The target is a cyclic nucleotide-binding domain-containing protein from Hyphomicrobiales.

Target sequence: MSLESDMEVLGEVPLFQELSRDQLRLLAFGAEHRALRAGEILFRAEARADAGFVVASGEVHLVEGEGEERRIAMTVGRGTLLGEMALMADTRRPSSAVTATDCDFIRISRPLFRRMLQEYPEIAVILHQRIRDDFLAMAHRILELNDVFDYDEDDDTPAGPRE

Starting nanobody, numbered sequentially: QVQLQESGGGLVQAGGSLRLSCAASGSSFTINIMGWYRQAPGKEREFVATIARGGRTNYADSVKGRFTISRDNAKNTVYLQMNSLKPEDTAVYYCAVRAYRSGAYNINFEYWGQGTQVTVSS

All structures and binding effects described here are predicted by computation, not measured at the bench.

## Candidate 1: N32R and Y105V

N32R in CDR1 with Y105V in CDR3 comes out far behind the starting template in the prediction. Binder Asn32 originally rests against target Pro14 and Gln17, and binder Tyr105 against target Leu62. Valine may be too short to replace the ring, but no reliable pose emerges, and either substitution could be responsible.

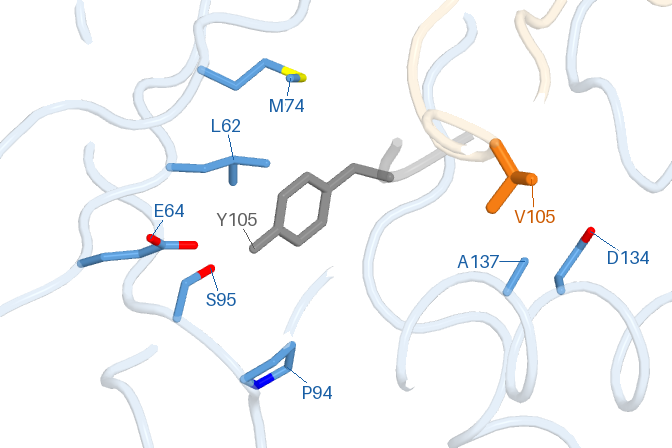
Y105V overlaid on the template's pose, with the old side chain gray, the new one orange, and target residues including Leu62 and Met74 blue. Dashes in these pictures mark polar contacts in a single prediction; the description keeps to bonds found in a majority of the models.

## Candidate 2: N106R and N108Y

The CDR3 pair N106R and N108Y gives a large predicted loss. Both binder asparagines touch target Pro14, with Asn106 hydrogen bonding to target Glu84 and Asn108 to the backbone of target Glu12. Larger replacements may crowd this patch, though their placement is uncertain.

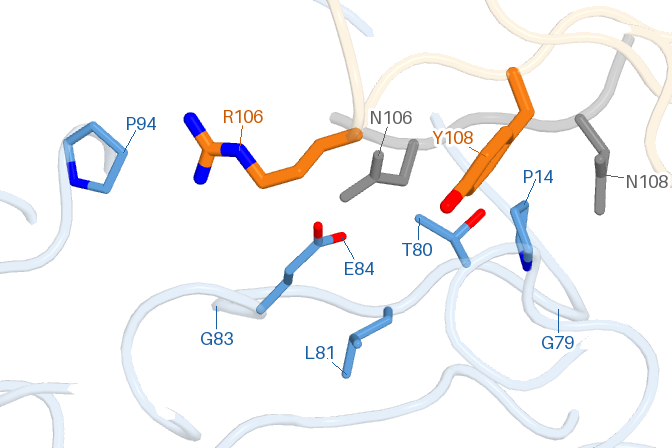
N106R and N108Y near target Pro14, Gly79 and Glu84.

## Candidate 3: N108P and F109Y

With N108P and F109Y in CDR3, the nanobody underperforms badly in silico. Proline cannot donate the hydrogen bond that binder Asn108 makes to target Glu12, while binder Phe109 has no consistent contact to lose. Without a dependable model of the complex, the cause stays open.

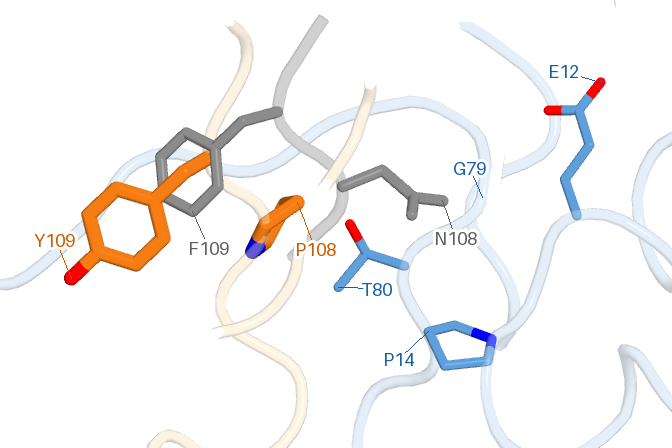
N108P and F109Y with target Glu12, Pro14, Gly79 and Thr80.

## Candidate 4: N32F and R53Y

Combining N32F in CDR1 with R53Y in CDR2 is inferior by the score. Both original residues touch target Gln17, and binder Arg53 forms a salt bridge with target Glu18. Losing that charge pair could matter, as could losing the polar amide at binder position 32, but the new contacts are unresolved.

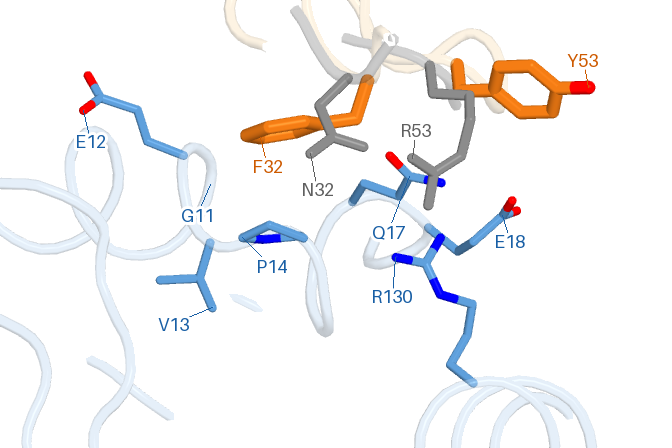
N32F and R53Y beside target Pro14, Gln17 and Glu18.

## Candidate 5: R56L and S102K

R56L in CDR2 and S102K in CDR3 together bring a predicted loss. Binder Arg56 hydrogen bonds to the target backbone at Gly11, Phe16, Gln17 and Leu19, which a leucine side chain cannot do. Lysine may also disturb the bond from binder Ser102 to target Asp134, although the candidate cannot be placed with confidence.

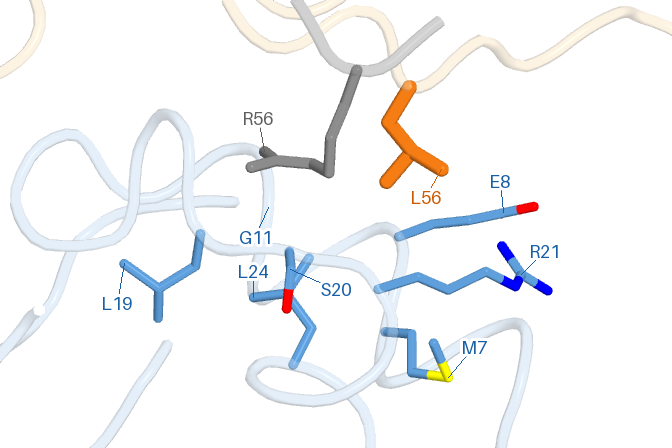
R56L among target Gly11, Leu19, Arg21 and Leu24.

## Candidate 6: R98K

R98K in CDR3 comes out ahead in the prediction, and this candidate becomes the template. Lysine keeps the salt bridge that arginine makes with target Glu12, using a smaller positive group. That unchanged contact does not explain the gain.

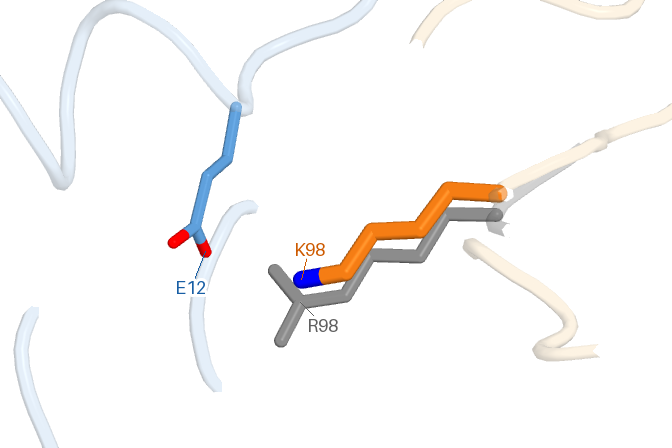
R98K opposite target Glu12.

## Candidate 7: R101Y and S102F

Adding R101Y and S102F to CDR3 is far inferior by the score. In the template, binder Arg101 lies against target Arg141 despite their like charges, and the backbone of binder Ser102 hydrogen bonds to the same arginine. No trustworthy pose results, but the bulk of two rings may outweigh any relief from repulsion.

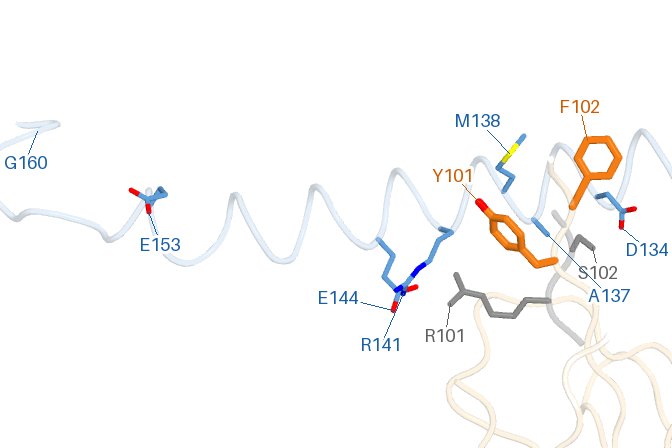
R101Y and S102F near target Asp134, Ala137 and Arg141.

## Candidate 8: S102L

On its own, S102L underperforms the template in silico. Leucine could in principle keep serine's backbone bond to target Arg141, so the loss suggests that its larger, greasy side chain fits poorly beside this target helix. Its actual contacts remain undetermined.

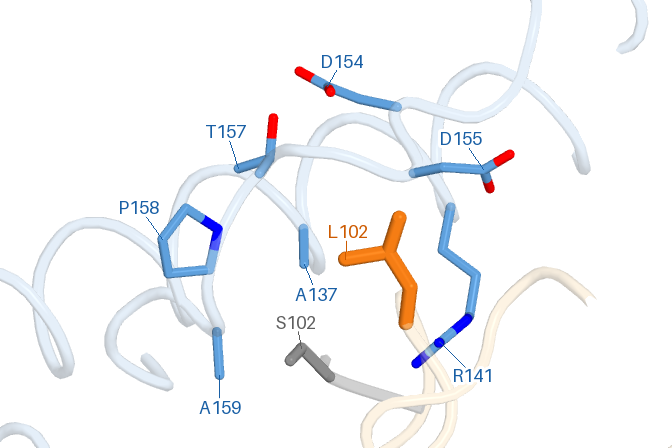
S102L overlaid on the template's pose, near target Ala137 and Arg141.

## Candidate 9: N32T and G103F

N32T in CDR1 plus G103F in CDR3 falls behind in the prediction. Binder Asn32 contacts target Gln17, while binder Gly103 only grazes target Asp134, Met138 and Arg141. Phenylalanine might crowd the helix or restrict the loop, but with no settled pose and a second substitution, that is a guess.

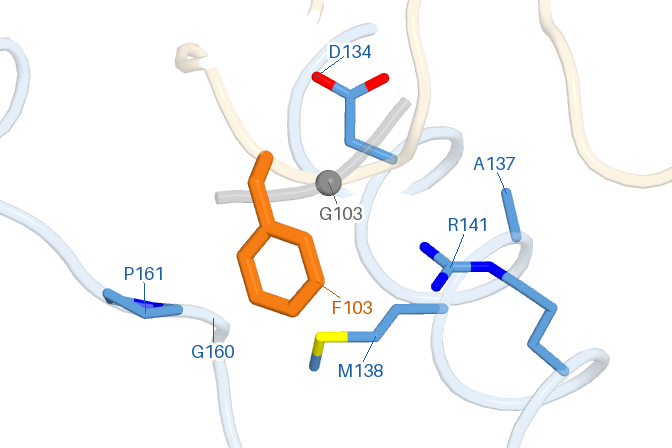
G103F beside target Asp134, Met138 and Arg141.

## Candidate 10: G54R

The CDR2 substitution G54R produces a large predicted loss. Binder Gly54 makes a main-chain hydrogen bond with the backbone of target Gln17. The candidate has no convincing bound arrangement, perhaps because such a close approach needs glycine's small size or flexibility.

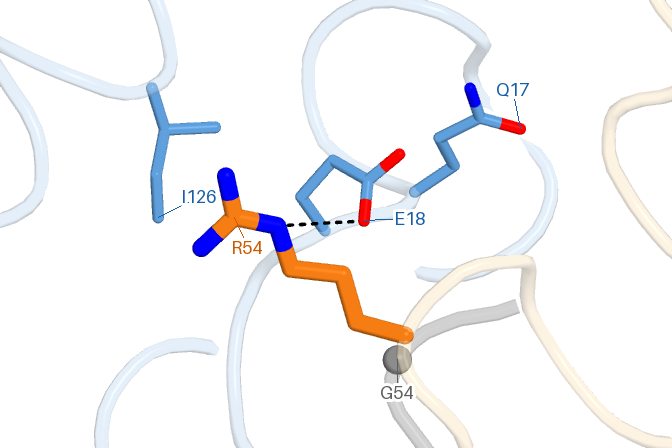
G54R next to target Gln17 and Glu18.

## Candidate 11: R101G and S102D

R101G with S102D in CDR3 comes out far behind in the prediction. Both replaced residues contact target Arg141. An acid might seem a good partner for it, but target Asp134 is also nearby and could repel it, while glycine may loosen the loop. The model is too uncertain to separate these ideas.

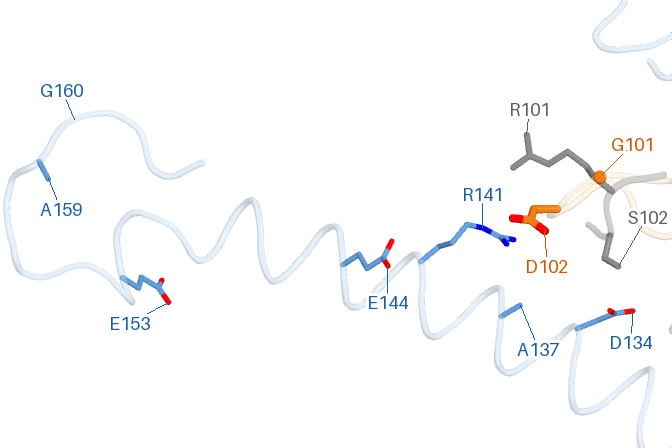
R101G and S102D with target Asp134 and Arg141.

## Candidate 12: N32Y and N108P

N32Y in CDR1 with N108P in CDR3 strongly outperforms the template in silico, and both carry forward. Where binder Asn32 touches only target Gln17, tyrosine also covers target Glu12 and Pro14 and hydrogen bonds to the Glu12 backbone. Binder Pro108 turns glancing contacts into packing against target Gly79 and Thr80. Elsewhere, binder Lys98 gains packing on target Glu12, while binder Ile33 loses touch with target Glu12 and Gln17.

N108P also appears in candidate 3, with a different partner and template. Its effect may depend on context, or tyrosine may supply the gain; neither is tested alone.

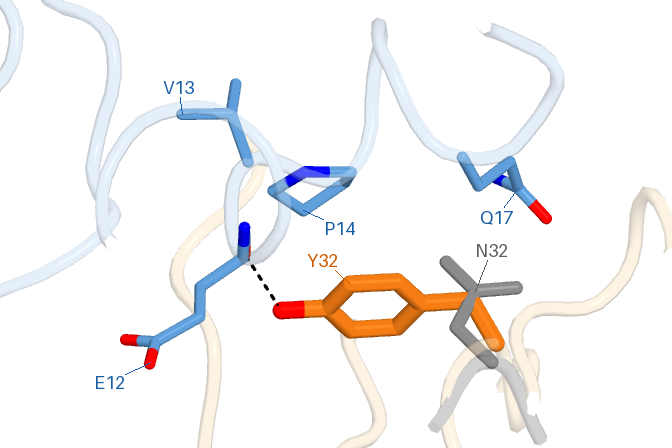
N32Y against target Glu12, Pro14 and Gln17.

## Candidate 13: S102P and I107V

The CDR3 pair S102P and I107V is superior by the score and joins the template. Proline gives up serine's hydrogen bond to target Asp134 but still leans on it, keeps the backbone bond to target Arg141 and adds contact with target Ala137. Valine, like isoleucine, sits against target Met74 and Val76.

Binder Tyr100 gains a hydrogen bond to target Gln17, and binder Pro108 reaches target Pro14. Proline may steady the loop in a useful shape, though the credit belongs to the pair.

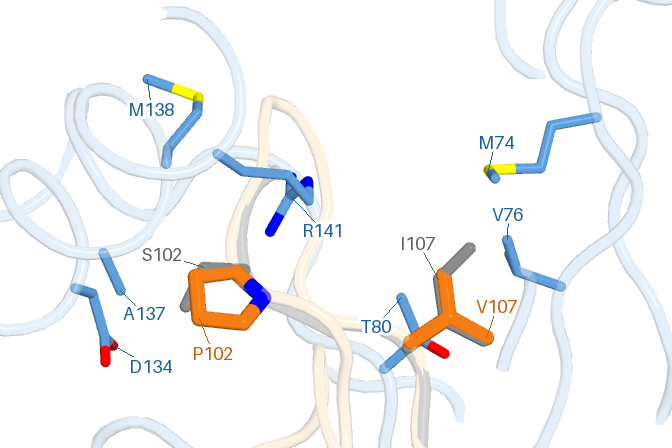
S102P and I107V with target Met74, Val76, Asp134, Ala137 and Arg141.

## Candidate 14: R53K and A104P

R53K in CDR2 and A104P in CDR3 lead to a large predicted loss. Binder position 53 trades packing on target Gln17 for a backbone bond to it, and binder Gly54 shifts its bond from target Gln17 to Glu18. Binder Arg56 also loses its bonds to target Gly11 and Phe16, so a disturbed CDR2 is a plausible cause. Neither residue at binder position 104 makes steady contact, but proline could act through loop shape.

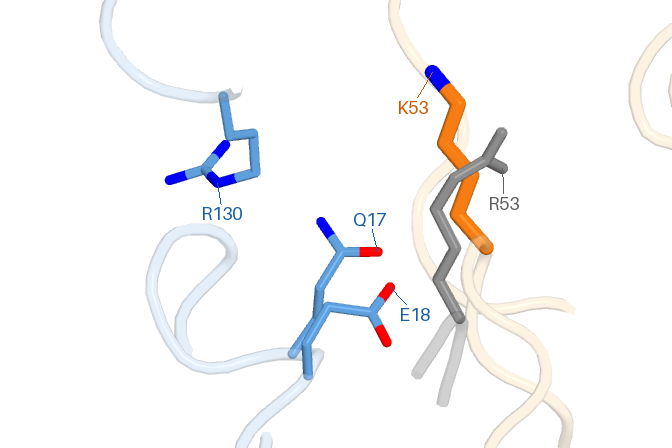
R53K near target Gln17, Glu18 and Arg130.

## Candidate 15: R53S

R53S finishes about level with the template in the prediction and is not kept. Serine replaces packing on target Gln17 with a hydrogen bond and removes a positive charge near target Arg130. Meanwhile, target Asp134 gains a bond to binder Asn106 but loses contact with binder Tyr100 and Pro102. These changes may roughly cancel.

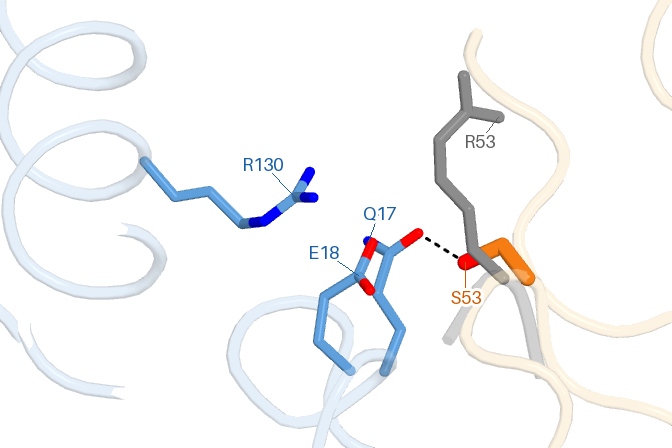
R53S near target Gln17, Glu18 and Arg130.

## Candidate 16: P102Y

P102Y in CDR3 is far inferior by the score. Tyrosine still touches target Asp134 but loses proline's contact with target Ala137 and its backbone bond to target Arg141. In CDR2, binder Arg53 and Gly54 lose their hold on target Gln17, suggesting that the ring shifts the whole binder. New bonds from binder Gly54, Tyr100 and Asn106 to target Glu18, Arg130 and Glu84, respectively, evidently do not compensate.

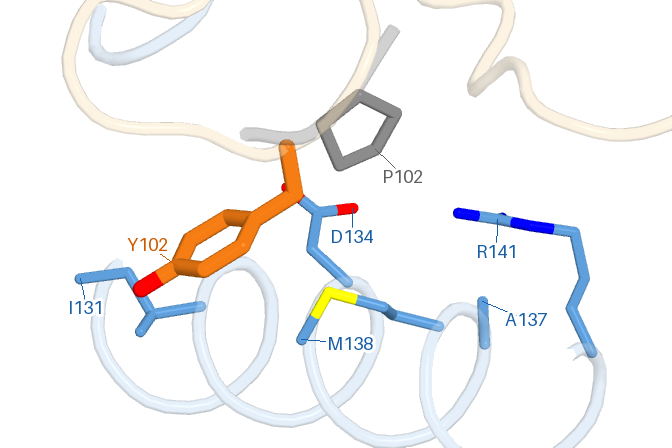
P102Y beside target Asp134, Ala137 and Arg141.

## What the target wants

The best design is candidate 13, which carries N32Y, R98K, S102P, I107V and N108P. It comes out far ahead of the start in the prediction, with a confidently modelled interface.

Final sequence: QVQLQESGGGLVQAGGSLRLSCAASGSSFTIYIMGWYRQAPGKEREFVATIARGGRTNYADSVKGRFTISRDNAKNTVYLQMNSLKPEDTAVYYCAVKAYRPGAYNVPFEYWGQGTQVTVSS

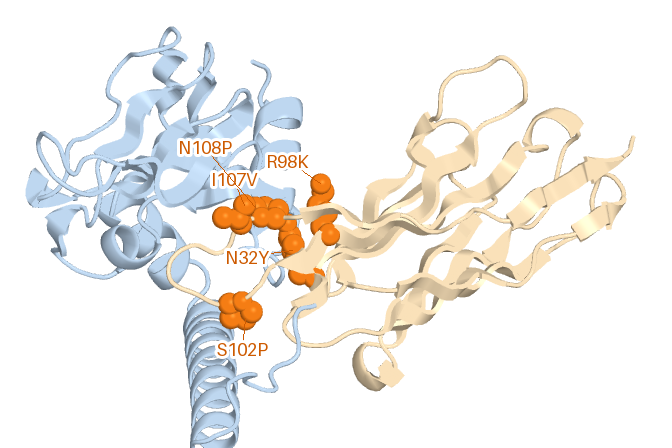
The final complex, with the target pale blue, the binder pale orange and the substituted side chains as orange spheres.

The predictions favor rings around target Pro14, supplied by binder Tyr32, Tyr100 and Pro108, with the tyrosines also making hydrogen bonds. Beside target Glu12, they prefer lysine to arginine at binder position 98. In CDR2, they favor keeping Gly54 and Arg56, which bond to the target backbone, while position 53 accepts arginine or serine.

On the target's hydrophobic strands around Leu62, Met74 and Val76, the favored design places aromatic Tyr105 and aliphatic Val107. Against the target helix from Asp134 to Arg141, it uses compact Pro102. The predictions argue against bulk at binder position 102 and arginine at 54 and, less certainly because those substitutions come in pairs, against charge at 102 or large side chains at 103, 106 and 108.